# Designing a minibinder against the mercuric resistance operon regulatory protein

A tyrosine sits on a loop of the mercuric resistance operon regulatory protein from Gammaproteobacteria, with a glycine on one side and an arginine on the other. That loop and the nearby helices form the site considered here for a 63-residue helical minibinder.

The target sequence is: MARTIGKLARELGINVETVRFYERRGLIEQPPKPLSGYRVYPEETLNRIRFIKRAQELGFTLDEISGLLHLNDNPCSQVQELALGKLDSLQQKIADLRRLEVALKSVLKQCENNPDKSRCPVIDALQP

The starting binder is: SEFELFYEDILAFLRRNFPDPEEGERAVRRAYRALRAAGASEEEGLAVLEDIYDALLDAVERQ

All structures and binding effects here are predicted by computer, and none is measured in a laboratory. Each candidate edits the working design, meaning the best binder so far, and is compared with it. At the outset, the model cannot place the binder on the target with confidence.

1. What do E2Y and R16S do in the binder's first helix? Predicted affinity is lower. Two charged side chains give way to neutral ones, but neither version docks convincingly, so there are no dependable contacts to explain the drop.

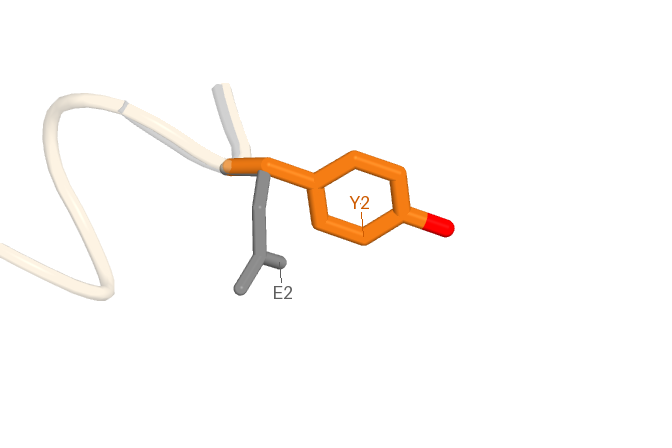
The E2Y edit, with the old binder overlaid on the new pose, the old side chain gray and the new one orange; target residues are blue in these close-ups, though none is near enough to appear here. Throughout, dashed lines are the polar contacts of just the one model drawn; the text follows the consensus of the predictions, so the two can differ.

2. How does the binder take L5F in helix 1 with D51P in helix 3? The pair scores below the working design, and the pose stays uncertain. Proline tends to disrupt a helix, which could be the cost, but the two edits cannot be separated.

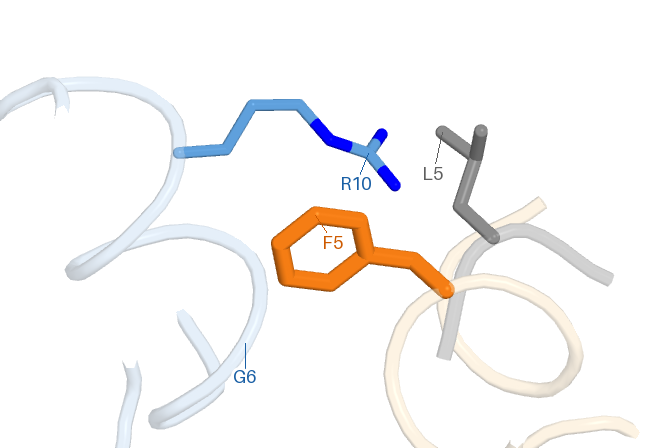
The L5F edit beside target G6 and R10.

3. What about A47L, which adds hydrophobic bulk to helix 3? By the model, this candidate is less likely to bind. With no settled placement before or after, the reason is unclear.

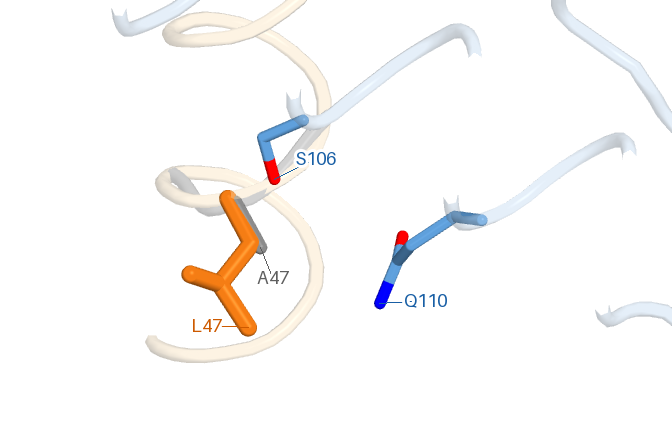
The A47L edit near target S106 and Q110, with the old binder overlaid on the new pose.

4. Does L46M, one position earlier, make a difference? It scores below the starting binder. Methionine is more flexible than leucine and similarly greasy, but the docking is still too uncertain to interpret.

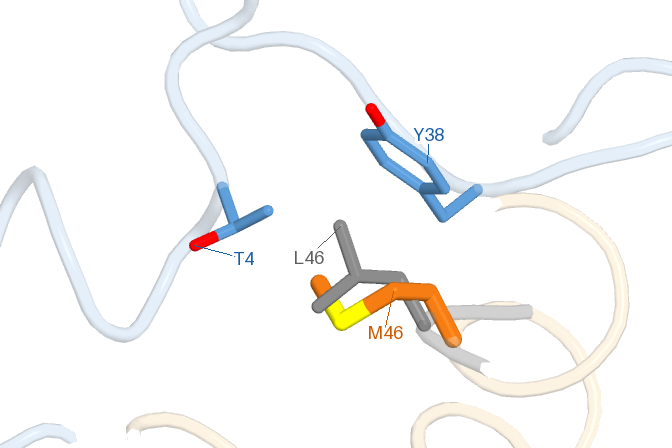
The L46M edit beside target T4 and Y38.

5. What happens with A27E in helix 2? Predicted affinity is higher, and this becomes the working design. The binder now takes a confident pose, with helices 1 and 3 against the target. E27 itself makes no consistent contact, so its effect is presumably indirect, perhaps through the binder's fold or overall charge.

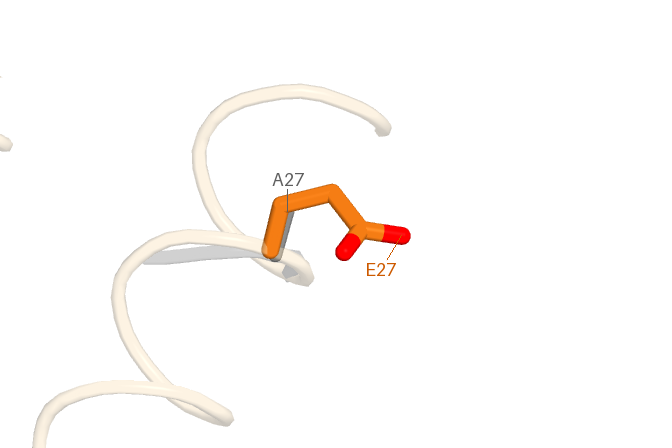
The A27E edit, with no target residue close enough to draw.

6. How do E2R and F6L fare in helix 1? The candidate is far less likely to bind, by the model, and loses its defined pose. Binder E2 had a hydrogen bond to target T4 and a salt bridge to R10, while binder F6 lay against target I5 and G6. An arginine may repel R10, and leucine may cover that patch less well than a flat ring.

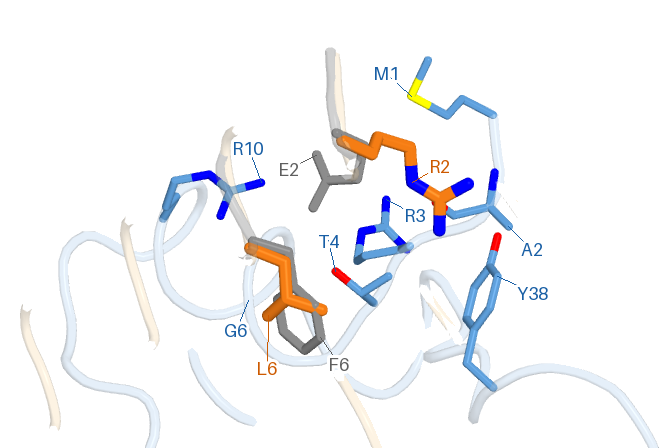
E2R and F6L overlaid on the earlier pose, near target T4, G6 and R10.

7. What comes of D9I with F13M, further along that helix? Predicted affinity is much lower, and no reliable pose remains. Binder D9 had formed a salt bridge with target R10, and binder F13 had rested on target E17. Isoleucine cannot pair with a charge, which makes D9I a plausible culprit, though it is not tested alone.

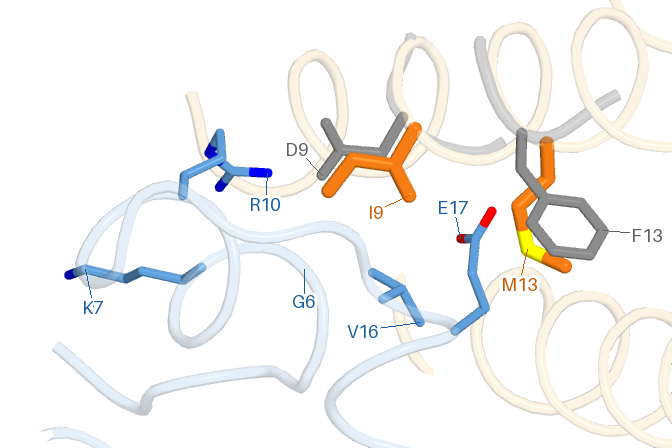
D9I and F13M overlaid on the earlier pose, near target R10, V16 and E17.

8. Can R16K swap one positive side chain for another? It scores below the working design, and the placement becomes uncertain. Binder R16 had packed against target N15 and made a salt bridge with E17. Lysine keeps the charge, so arginine's reach and broad hydrogen-bonding tip probably matter too.

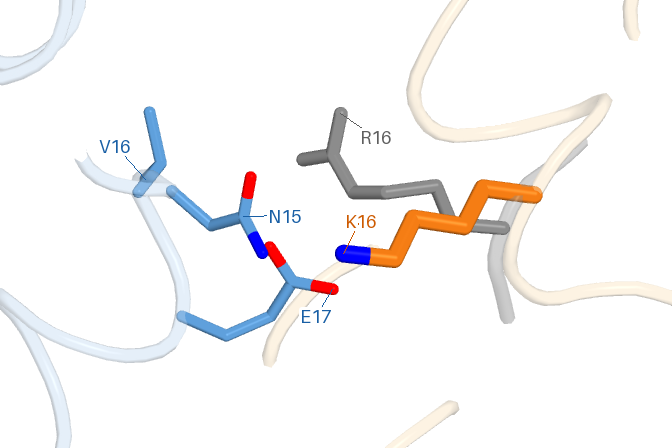
The R16K edit beside target N15, V16 and E17.

9. What if E2I and E61L put hydrophobic residues near both ends of the binder? Predicted affinity falls sharply, and the docking is no longer dependable. Binder E2 had engaged target T4 and R10, and binder E61 had lain along target R24 in a salt bridge. Neither replacement can pair with arginine, so the binder may be losing an anchor at each end.

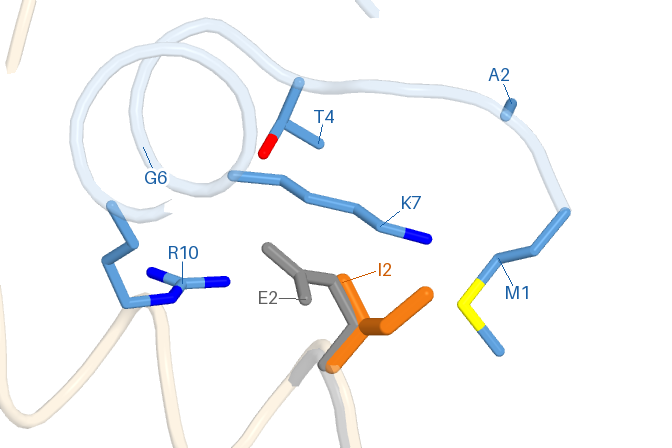
The E2I edit overlaid on the earlier pose, near target T4, K7 and R10.

10. How do E50R and L57Y play out in helix 3? Together they score far below the working design, with no clear pose. Binder E50 had a salt bridge to target K33, packed against Y38 and R39, and hydrogen-bonded to the R39 backbone. Binder L57 had nestled against target V16, E17 and R20. Arginine brings positive charge to an already positive loop, and tyrosine may be too bulky; either could be responsible.

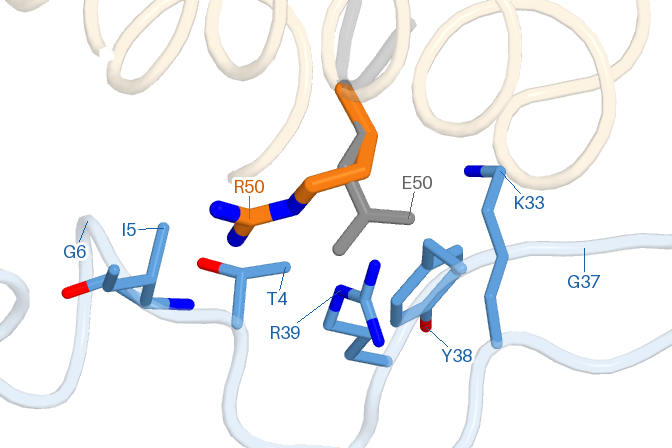
The E50R edit overlaid on the earlier pose, near target K33, Y38 and R39.

11. What does F13H do by itself? Predicted affinity is about the same, and the working design stays as it is. Histidine keeps the ring's packing against target E17 and adds a hydrogen bond to it. That bond may only repay the cost of taking polar groups out of water.

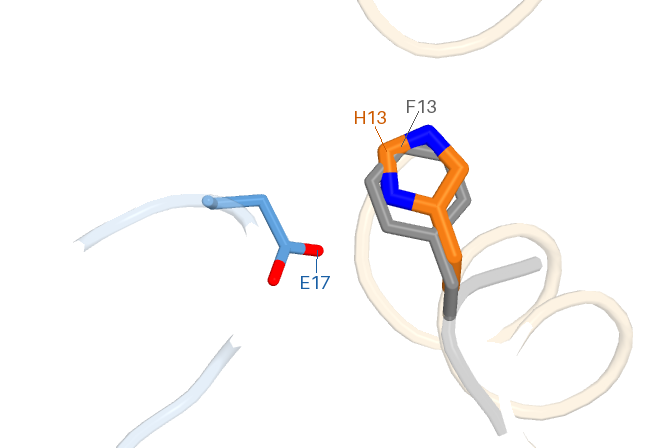
The F13H edit beside target E17.

12. And E50W with D58S? The model finds this candidate much less likely to bind and cannot place it firmly. Tryptophan replaces the acid that engaged target K33, Y38 and R39, while serine replaces the one that paired with target R20. Losing two negative charges opposite a basic surface is a likely explanation, and tryptophan's size may add to it.

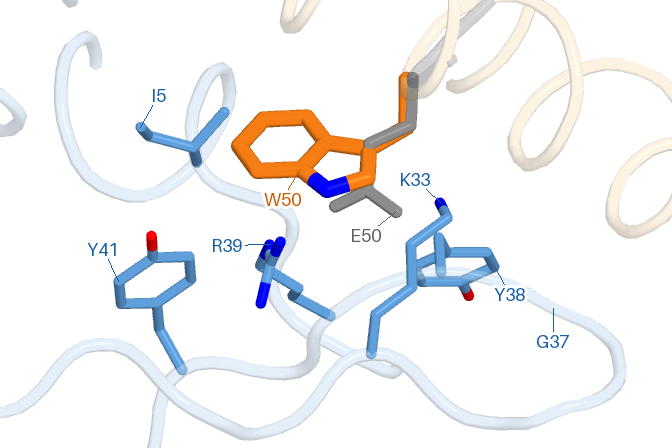
The E50W edit overlaid on the earlier pose, near target K33, Y38 and R39.

13. Where do R16Y and E61H lead? Predicted affinity is far lower, and the pose is in doubt. The original residues made salt bridges, binder R16 with target E17 and binder E61 with target R24. Tyrosine and a mostly neutral histidine are poor substitutes in such pairs, though the share of each is unknown.

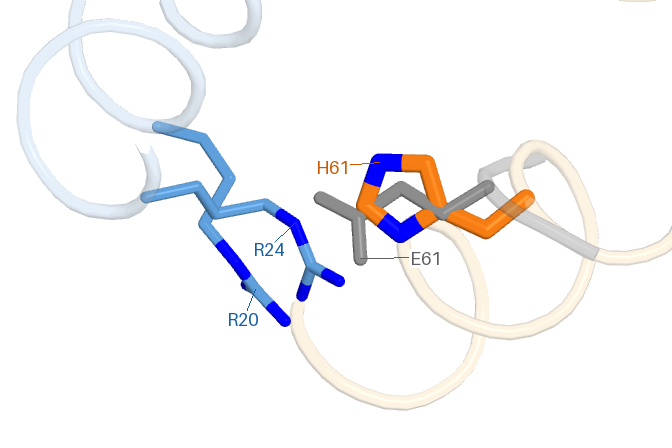
The E61H edit overlaid on the earlier pose, near target R20 and R24.

14. What does F13M do alongside A47E? The candidate scores above the working design, and both edits carry forward. Binder M13 packs against target V16, where phenylalanine had touched E17. Binder A47 had contacted only target G37; glutamate also reaches S36 and hydrogen-bonds to the G37 backbone, which suits a loop with exposed polar groups. Binder Y53 also gains contact with target I5 and a hydrogen bond to the V16 backbone. Neither edit can take sole credit, but methionine is evidently tolerated, adding to the suspicion about D9I in candidate 7.

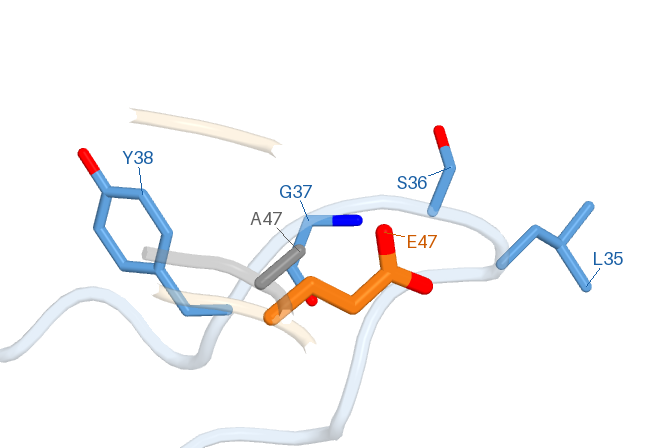
The A47E edit beside target L35, S36, G37 and Y38.

15. What is the effect of E2Q with E61K? By the model, binding is less likely, and the binder sits in a different pose. Binder E2 had engaged target T4, K7 and R10. Q2 instead lies against target G6, A9 and V16, hydrogen-bonding to the backbone of I14 and V16. Binder E61 had salt bridges with target R20 and R24, while K61 finds no lasting partner. The two acids together may help set the binder's orientation.

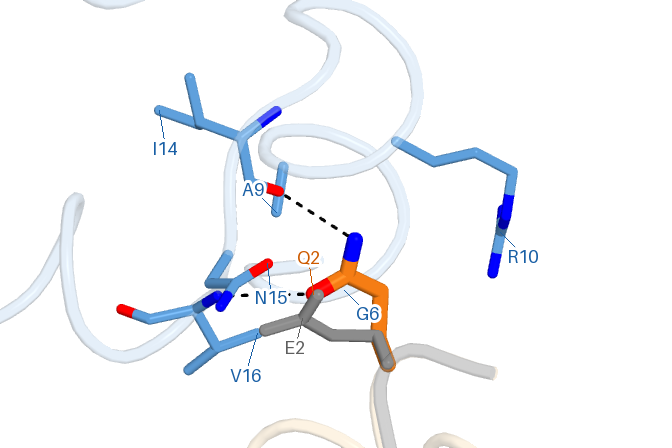
The E2Q edit near target G6, A9, I14 and V16, with the old binder overlaid on the new pose.

16. How do A12G in helix 1 and Y53L in helix 3 turn out? Predicted affinity is much higher, and both join the working design. Binder position 12 has no regular target contact before or after. L53 keeps tyrosine's packing against target V16 but gives up the I5 contact and the backbone hydrogen bond. Binder F6 gains contact with target T4, while binder E2 stops packing on it and binder E50 loses a salt bridge to target R39. These contacts do not explain so large a gain. A smaller residue at 53 may let the helices seat better, but A12G could contribute too.

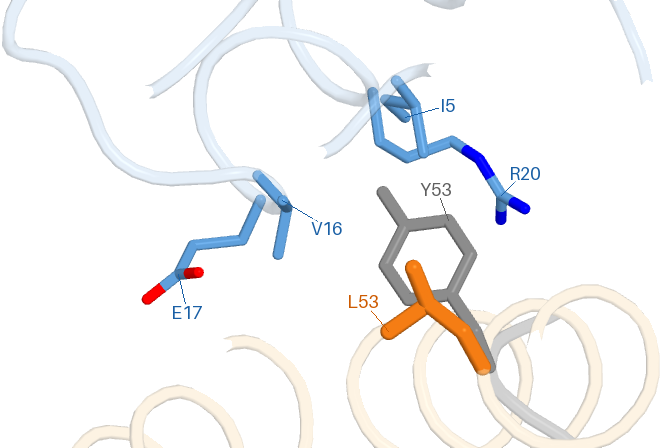
The Y53L edit near target I5, V16, E17 and R20.

17. What changes with L46F? It scores below the working design. Leucine packs against target T4 and Y38, and phenylalanine keeps both while adding M1. Binder E2 picks up contact with target K7 but loses its hydrogen bond to T4, and binder F6 loses touch with T4 too. The ring seems to disturb its neighbors. With L46M also unfavorable before a pose emerged, leucine's compact, branched shape may fit best.

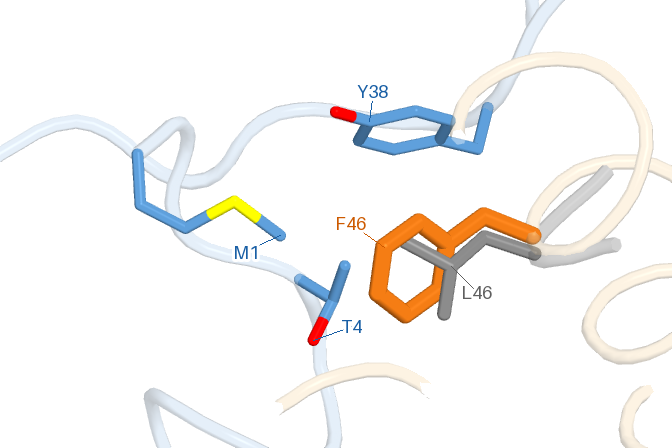
The L46F edit beside target M1, T4 and Y38.

18. How does R16M compare? Predicted affinity is lower. Arginine's contact with target N15 and salt bridge with E17 disappear, and methionine only grazes E17. Binder E2 regains packing on target T4 and binder E50 its salt bridge with target R39, apparently without making up the loss. Taken with R16K, this suggests that the position needs both arginine's charge and its shape.

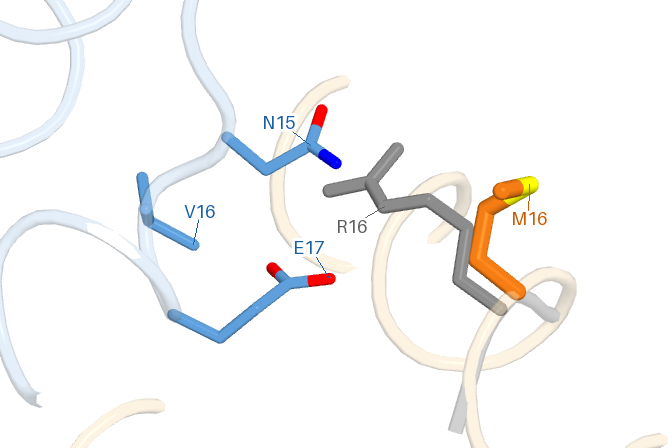
The R16M edit beside target N15, V16 and E17.

19. What follows from D9T with E47W? The candidate scores far below the working design and has no trustworthy pose. Binder D9 had lain against target R10 in a salt bridge, and binder E47 had fitted against target S36 and G37 with a backbone hydrogen bond. Threonine lacks the charge, and tryptophan may crowd the loop; either or both could explain the fall.

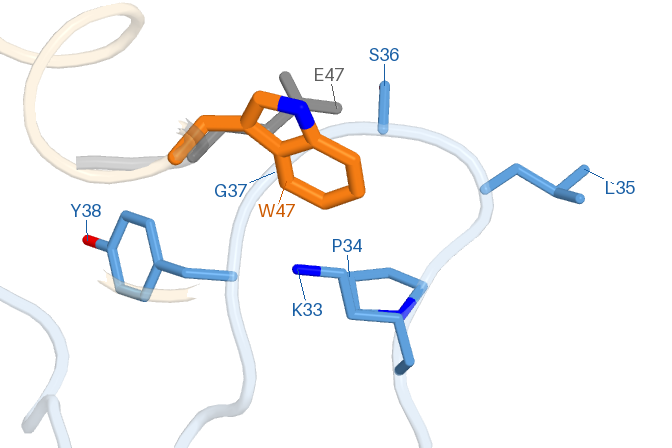
The E47W edit overlaid on the earlier pose, near target S36, G37 and Y38.

The best design overall is candidate 16, carrying A12G, F13M, A27E, A47E and Y53L. It has a confidently modelled interface and a predicted affinity far above that of the start.

Its sequence is: SEFELFYEDILGMLRRNFPDPEEGEREVRRAYRALRAAGASEEEGLEVLEDILDALLDAVERQ

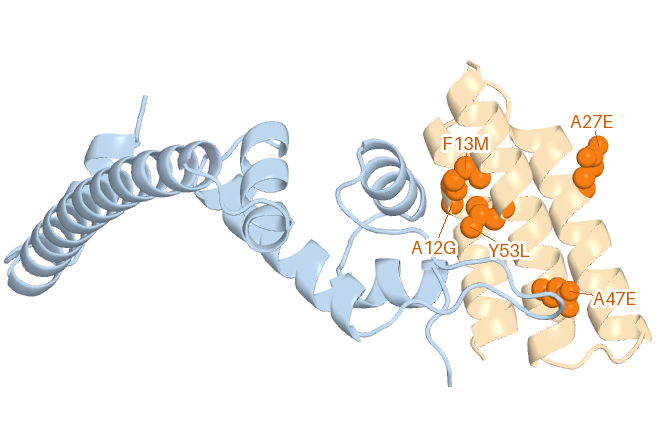
The final complex, with the target pale blue, the binder pale orange and the side chains that differ from the start as orange spheres.

For this target, the predictions favor acids opposite its basic residues. In helix 1, binder E2 and D9 pair with target R10. In helix 3, binder E50 and D51 meet target K33, binder D54 meets target R20 and R39, and binder D58 and E61 meet target R20 and R24. Binder E47 hydrogen-bonds to the target's loop at G37. The main opposite charge pair is binder R16 with target E17, where both lysine and methionine fall short; binder N17 also hydrogen-bonds to that glutamate.

Between the charges, the predictions favor moderately sized hydrophobic side chains. Binder F6 covers target T4, I5 and G6, binder L46 rests on target T4 and Y38, binder M13 and L53 meet target V16, and binder L57 lies against target E17 and R20. Binder E27 is worth keeping even without a steady contact.

The model disfavors neutralizing or reversing the interface acids, and placing large rings at binder positions 46, 47, 50 and 57. Apart from L46F, that evidence comes from paired edits, so the pattern is firmer than the verdict on any one position. Extra contacts alone do not ensure a higher predicted affinity.